User: How can a small binder hold on to a protein surface that mixes greasy side chains with charged and polar ones? My target is a protostome glycogen synthase kinase-3 beta, and my binder is a 63-residue minibinder.

Target: MSLKDANKVVTVSAYLGQGDKSKEISYTDTKVIGNGSFGVVYQARLCDTDEVVAVKKVLQDRRFKNRELQIMRQLDHPNIVQLKYFFHFVGERKDDVYLNLVLEFVPETVYRVARRYSRQKETIPILFVKLYMYQLLRSLAYIHHKGICHRDIKPQNLLLNPATGVLKLCDFGRSVVYLFHSLIE

Starting binder: SERFISKLPIDGDSYFMLIVYIDETKDGTTEITAEFEMSKKGNPERFLFTLDKKGDLHVRELS

Structure prediction before any mutation:
Amino acid sequence: MSLKDANKVVTVSAYLGQGDKSKEISYTDTKVIGNGSFGVVYQARLCDTDEVVAVKKVLQDRRFKNRELQIMRQLDHPNIVQLKYFFHFVGERKDDVYLNLVLEFVPETVYRVARRYSRQKETIPILFVKLYMYQLLRSLAYIHHKGICHRDIKPQNLLLNPATGVLKLCDFGRSVVYLFHSLIE
Amino acid sequence: SERFISKLPIDGDSYFMLIVYIDETKDGTTEITAEFEMSKKGNPERFLFTLDKKGDLHVRELS
């Protein structure tokens, strides 16, 4: 892969995260920012708005609907990473279809912030812990009301904007839906 | 009630431990409680966070 590939403009027909509408989107300045068993996460820039986004690319199992996609389309909360668009792309093997989630970009994580403090032999000040906990618990209340269990709460999945202090829950790849009204606990 | 636990080491002796409880009251409202522990070199600090039904956060340090 050459540096020219990173500068290329990618143009696709994508669905809005919410609703049934589609539109043509273009993005550029693509670079890998994460890898896992799920697939790959890229950082990119939308050409029309100049907005930085994350593109999570996962192999789509043709036998099943993607649960992460189905869950994220229901979510609209200030402390949950926004699904802006999604689209499918046929890979080099013609049987391989990749789901691409175009997500709001958030530059940091609680994990990275905690490690930075730890390397300086410090802990996160309690004021920031209170701020982050408030936001996390509000996001959990919201998804619980919708019958969704995240199942992977960890510092790596708590995204942070250090300039604003805003925390956003991400990565619904392990999440499940349940019928809460049927359970008395 | 529902609960889930997250315990992840950060580095060396440092870790976070979070236990979240989600409870519905008889009037159908939700209360979320979290026990949070942060330990550095064996010196844990523990807190109880409660998000009440009004959406207000309450914090109490545990001994």

Reply: It has to cover the nonpolar patches without stranding polar groups away from water. Here the binder lays its strands across a mostly helical site with flanking loops. Every structure and outcome I describe is computed, and none has been checked by experiment.

User: Would ordering p.Leu18Val + p.Lys40Tyr + p.Phe49Val give me a better binder than the starting one?

Reply: No, a much worse one is predicted, with no reliable bound arrangement. Originally, binder Leu18 and Phe49 meet target Met133, Phe49 also covers Val129 and Lys130, and binder Lys40 hydrogen-bonds to the target's Lys121 backbone. Two valines may leave the nonpolar patch underfilled, though the tyrosine could also be responsible.

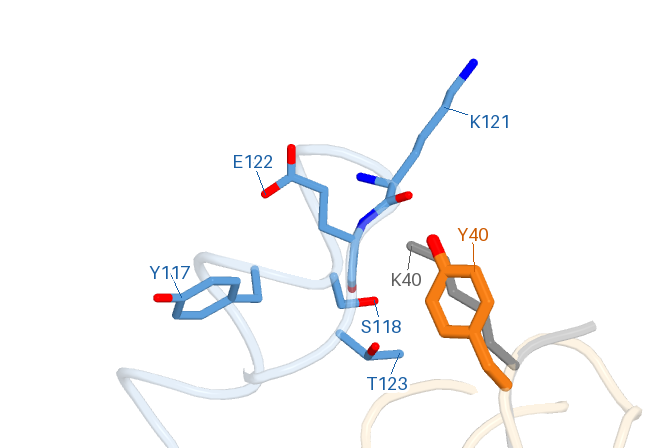
The p.Lys40Tyr substitution, overlaid on the earlier pose near target Lys121, Glu122 and Thr123, with the old side chain gray, the new one orange and target residues blue. Here and below, any dashes link polar atoms that lie close in one sampled model; the text counts only contacts that most of the models share.

User: Is p.Glu2Asp + p.Ser14Lys + p.Ile32Phe predicted to be an improvement?

Reply: No, a large step backward, and its placement is uncertain. In the starting binder, Glu2 and Ser14 hydrogen-bond to target Tyr178 and Ser118, while Ile32 rests against target Leu140 and Ala141. A shorter acid, a long cation or a bulky ring could each disturb that fit.

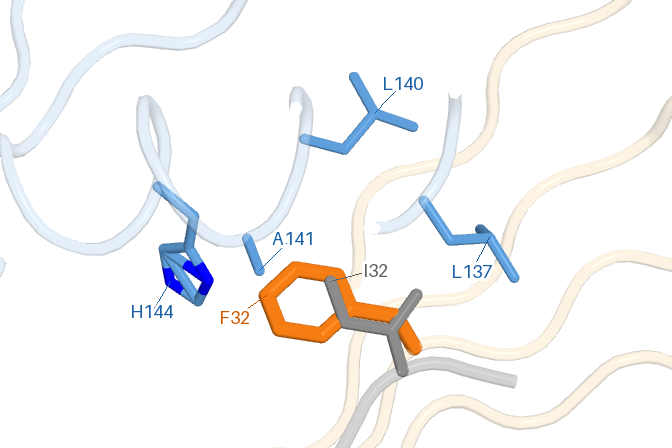
The p.Ile32Phe substitution beside target Leu137, Leu140, Ala141 and His144.

User: Tell me whether p.Ala34Asp gains or loses affinity.

Reply: It loses a great deal of predicted affinity, and no dependable complex emerges. Binder Ala34, in the third strand, faces target Leu137. A carboxylate there would probably have to shed water with only hydrocarbon for company.

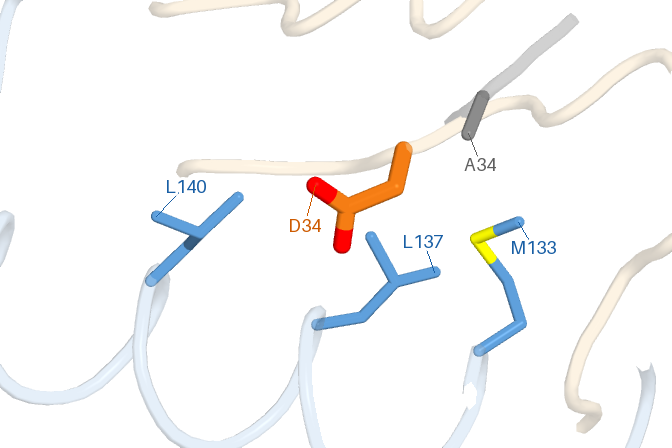
The p.Ala34Asp substitution, overlaid on the earlier pose near target Met133, Leu137 and Leu140.

User: Suppose p.Ser1Val + p.Asp11Gln + p.Ile22Val were present. Would the binder be poorer?

Reply: Yes, it is predicted to be poorer. Binder Gln11 only grazes target Ser118 and Arg119, giving up Asp11's hydrogen bond to Ser118. Binder Val22 still meets target His144, and Val1 adds little. The binder's Ser14 and Glu2 also lose their hydrogen bonds, so weaker polar anchoring may explain the decline.

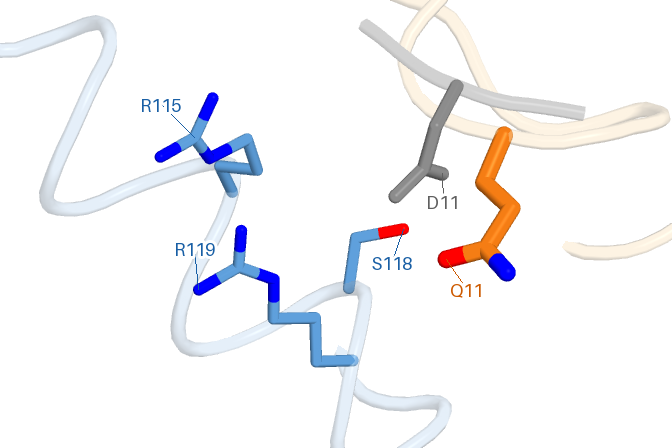
The p.Asp11Gln substitution beside target Arg115, Ser118 and Arg119.

User: How would you characterise the impact of p.Ser1Tyr + p.Phe47Tyr + p.Phe49Leu on the bound state?

Reply: It is strongly destabilised in the prediction, leaving no trustworthy pose. Binder Ser1 starts without a steady partner, Phe47 lies against target Ile126, and Phe49 spans target Val129, Lys130 and Met133. Shrinking Phe49 again accompanies a collapse, which suggests its ring matters without proving it.

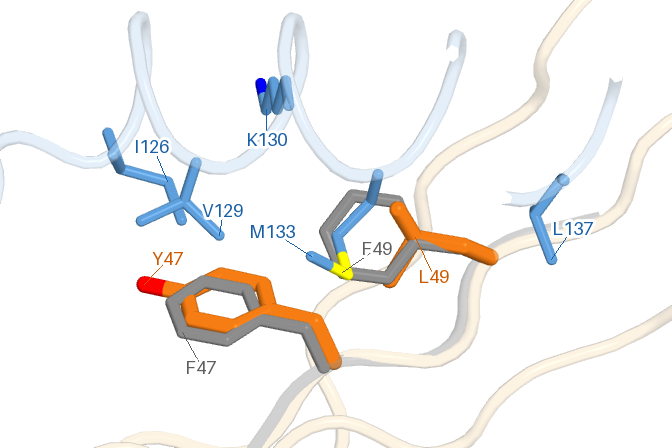
The p.Phe49Leu and p.Phe47Tyr substitutions near target Ile126, Val129, Lys130 and Met133.

User: Does binding get worse or better with p.Val59His?

Reply: Worse, according to the prediction. Like Val59 in the fifth strand, the histidine touches target Lys130, and it adds a hydrogen bond. However, binder Phe36 loses target Met133, and binder Lys41 approaches the like-charged target Lys121. Those shifts may outweigh the new bond.

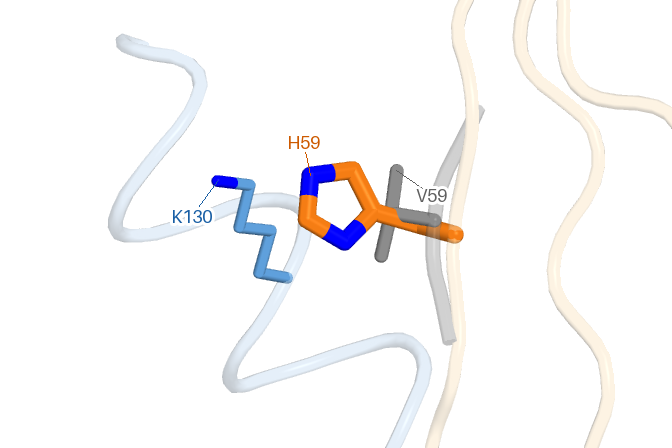
The p.Val59His substitution beside target Lys130.

User: Would p.Ile22Ser + p.Glu24Ile + p.Met38Ile give me a better binder?

Reply: No, a worse one is expected. Binder positions 22 and 24 trade roles at target His144: serine now supplies the hydrogen bond and isoleucine the nonpolar contact. Binder Ile38 keeps methionine's contact with target Thr123. Meanwhile, binder Glu2 leaves target Tyr178 and binder Phe4 leaves target Leu140, suggesting a less favorable seating of the first strand.

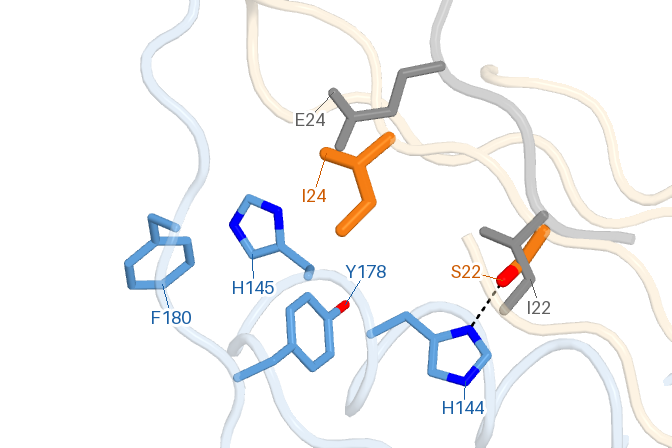
The p.Glu24Ile and p.Ile22Ser substitutions near target His144, His145, Tyr178 and Phe180.

User: Is p.Met38Gln + p.Lys40Ile + p.Phe47Tyr predicted to improve on the starting binder?

Reply: Yes, an improvement, and this design becomes the current lead. Binder Gln38 keeps target Thr123 and adds a hydrogen bond to the Ile124 backbone, which methionine's side chain cannot donate. Binder Ile40 gives up lysine's backbone bond but lies along target Ser118, Lys121, Glu122 and Thr123, removing a positive charge near Lys121. Binder Tyr47 stays on target Ile126.

Elsewhere, binder Glu45 gains a hydrogen bond to target Thr123, while binder Asp11 loses its bond to Ser118. A closer match to this target loop seems likely, though no single substitution can take the credit.

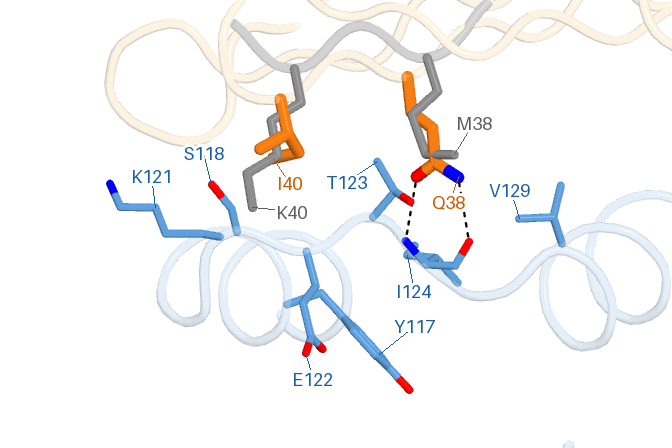
The p.Lys40Ile and p.Met38Gln substitutions near target Ser118, Lys121, Glu122, Thr123 and Ile124.

User: Does adding p.Ala34Tyr to the current lead gain or lose affinity?

Reply: Predicted affinity falls sharply, and the binder finds no convincing position. Tyrosine offers target Leu137 more nonpolar surface than alanine does, but probably cannot fit. Together with the aspartate result, this suggests a tight space suited to a small, uncharged side chain.

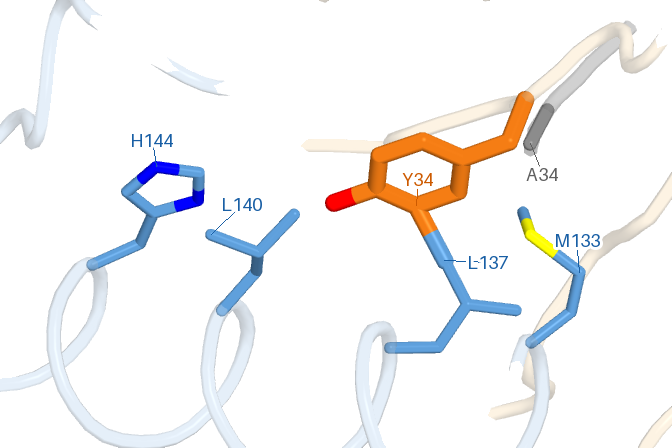
The p.Ala34Tyr substitution near target Met133, Leu137, Leu140 and His144.

User: With p.Phe36Leu, would the binder become poorer?

Reply: Yes, poorer in the prediction. In the current lead, third-strand Phe36 contacts target Val129, whereas leucine contacts Met133 instead. Both side chains are hydrophobic, so the ring's reach and breadth are probably what count.

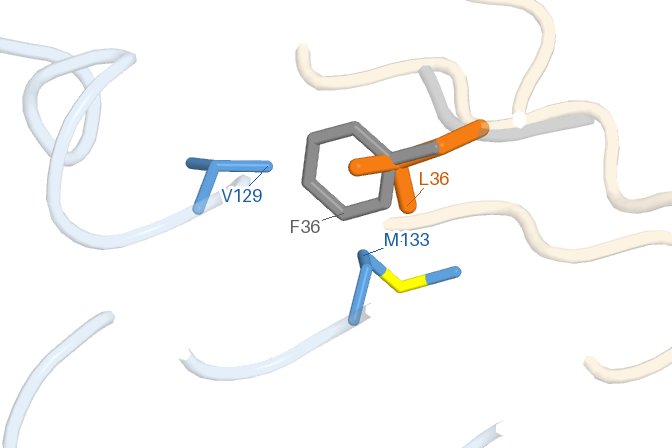
The p.Phe36Leu substitution beside target Val129 and Met133.

User: What does p.Glu24Met do to the bound state?

Reply: Its predicted stability is essentially unaltered, so the current lead stays. The second-strand glutamate's hydrogen bond to target His144 gives way to a nonpolar contact with target Phe180, and binder Glu2 no longer rests against target Tyr178. The exchange appears roughly even.

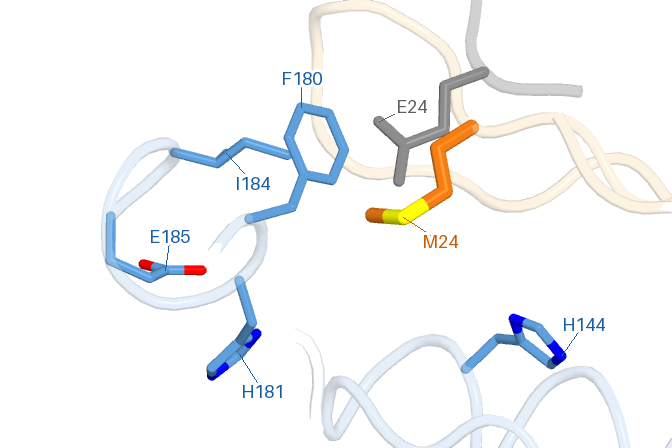
The p.Glu24Met substitution near target His144 and Phe180.

User: Is binding worse or better with p.Phe4Arg + p.Glu24Asn + p.Glu45Gly?

Reply: Much worse, by the prediction. Binder Asn24 preserves the hydrogen bond to target His144, but Arg4 merely brushes target Cys149, where phenylalanine sat firmly. Binder Gly45 drops glutamate's bond to target Thr123, and binder Glu2 loses target Tyr178. Glycine may also loosen the fourth strand, and these costs cannot be separated.

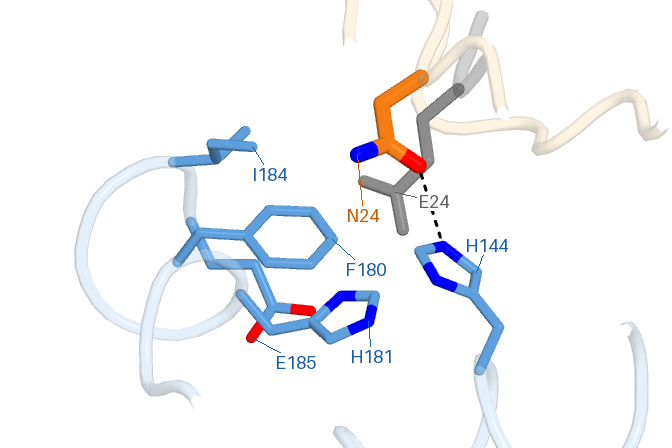
The p.Glu24Asn substitution near target His144 and Phe180.

User: Would ordering p.Phe36Val + p.Gln38Asn + p.Lys41Asn give me a better binder than I have now?

Reply: No, a far worse one is predicted, without a credible binding geometry. Binder Val36 may fall short of target Val129, consistent with the leucine result. Binder Asn38 keeps an amide but may not reach the target's Ile124 backbone. The binder's loop residue Lys41 has only a faint contact with target Lys121 to lose.

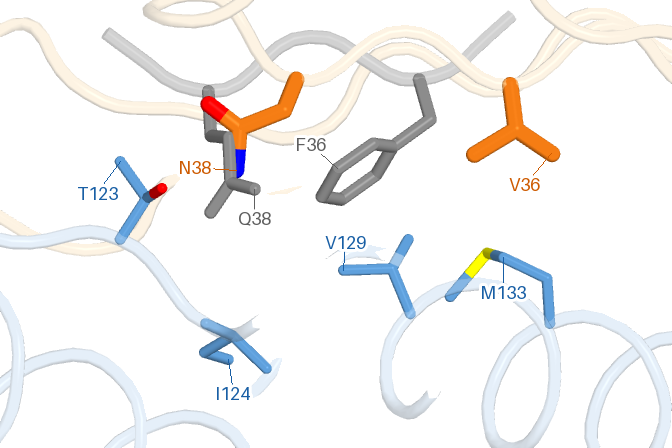
The p.Gln38Asn and p.Phe36Val substitutions near target Thr123, Ile124, Val129 and Met133.

User: Is p.Ile10Leu predicted to improve on the current lead?

Reply: Yes, it improves, and is carried forward. In the first strand, leucine keeps isoleucine's contacts with target Ala114 and Arg115 and extends to Ser118. The backbone of binder Asp11 gains a hydrogen bond to Ser118, although binder Leu18 leaves target Met133. The two side chains are isomers, so branching farther from the backbone probably suits this helix surface better.

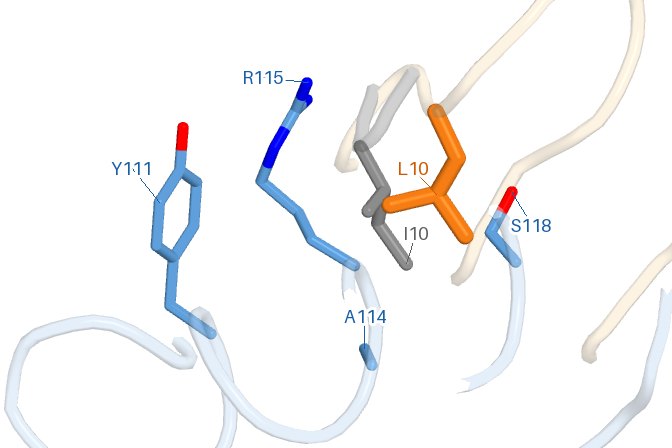
The p.Ile10Leu substitution near target Tyr111, Ala114, Arg115 and Ser118.

User: Does p.Asp11His + p.Phe16Leu + p.Lys41Gln gain or lose affinity?

Reply: It gains predicted affinity and becomes the current lead. Binder His11 retains the backbone bond to target Ser118 and now leans against Ser118 and Arg119. Binder Leu16 keeps target Pro155 while exchanging Val110 for Tyr111. Binder Gln41 stays beside target Lys121 without lysine's like charge.

Target Tyr111 also gains a hydrogen bond to the binder's Pro9 backbone and contact with Leu10. Binder Leu8 reaches target Gln156, while binder Ala34 loses target Leu137. The smaller residue 16 may let the first strand settle closer, but the gain belongs to the whole set.

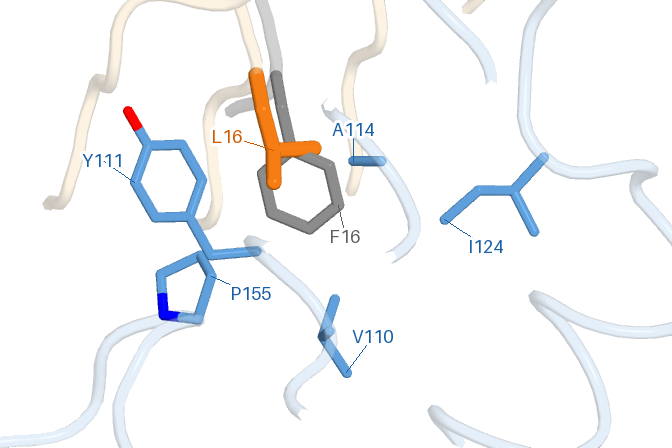
The p.Phe16Leu substitution near target Val110, Tyr111, Ala114 and Pro155.

User: Suppose p.Leu8Thr + p.Leu18Asp + p.Tyr47Ile were present. Would the binder be poorer?

Reply: Yes, far poorer in the prediction, with its placement unresolved. In the current lead, Leu8 covers target Tyr111, Pro155 and Gln156, Leu18 meets target Lys154 and Pro155, and Tyr47 covers target Ile126. Polar replacements for both leucines and the loss of a ring probably remove too much nonpolar surface, even with a lysine near the new aspartate.

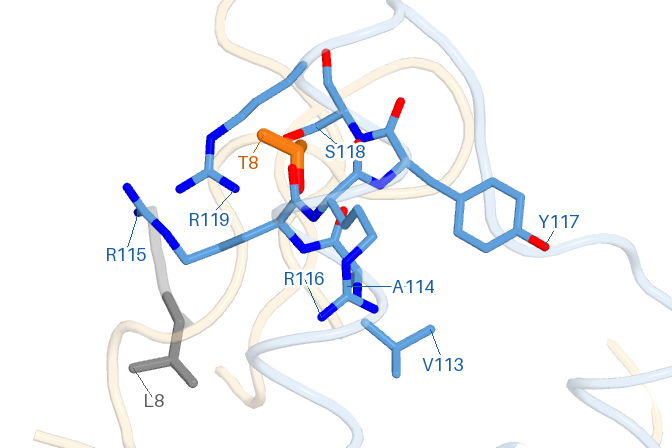
The p.Leu8Thr substitution, overlaid on the earlier pose near target Ala114, Arg115 and Ser118.

User: How does p.Ser6Gln + p.Thr30Gln + p.Ile40Phe affect the bound state?

Reply: It is predicted to be destabilised. Binder Gln6 keeps serine's contact with target Lys154, and Gln30, like threonine, only skims the area around target His144. Binder Phe40 retains just Lys121 of the target stretch that isoleucine covers. The binder's Pro9 backbone bond and Gln41 contact also disappear, although Glu2 gains a bond to target His144. A ring may fit poorly at position 40, but neither phenylalanine nor tyrosine is tested there alone.

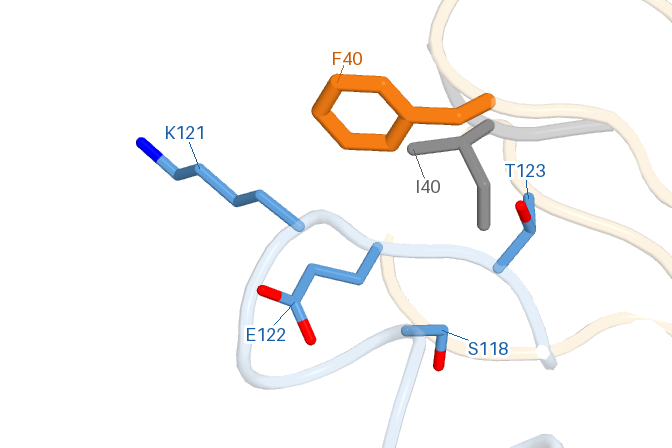
The p.Ile40Phe substitution near target Ser118, Lys121, Glu122 and Thr123.

User: Which design comes out best overall?

Reply: The one carrying p.Ile10Leu + p.Asp11His + p.Phe16Leu + p.Met38Gln + p.Lys40Ile + p.Lys41Gln + p.Phe47Tyr. It is predicted to bind far better than the starting design, with a confidently modelled interface.

Final binder: SERFISKLPLHGDSYLMLIVYIDETKDGTTEITAEFEQSIQGNPERYLFTLDKKGDLHVRELS

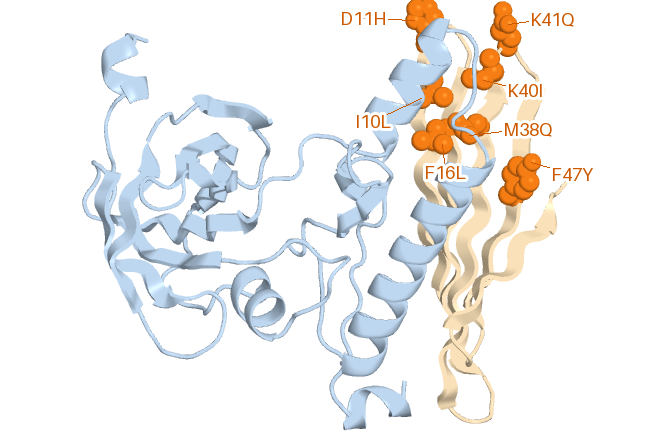
The whole final complex, with the target pale blue, the binder pale orange and side chains that differ from the start shown as orange spheres.

User: What does this target want from a binder?

Reply: The predictions favor broad nonpolar coverage of the helices. Binder Phe36, Tyr47 and Phe49 supply rings over target Ile126, Val129 and Met133, with the clearest evidence for Phe36. Binder Ile32 and Leu51 cover the area around target Leu137, and Val59 suits target Lys130 better than histidine does. Binder leucines 8, 10, 16 and 18 line the region around target Tyr111, Ala114 and Pro155, while Phe4 meets target Cys149 and Ile153.

At the edges, they favor well-placed hydrogen bonds: binder Gln38 to the target's Ile124 backbone, Glu45 to target Thr123, and the binder backbone at 9 and 11 to target Tyr111 and Ser118. Uncharged binder Ile40 and Gln41 appear to suit target Lys121, although that evidence comes from combined substitutions. Binder position 24 accepts glutamate or methionine.

They argue against charge or bulk at binder Ala34 and against shrinking Phe36. More tentatively, they disfavor smaller residues at 49, rings at 40, and polar replacements at 4, 8 and 18.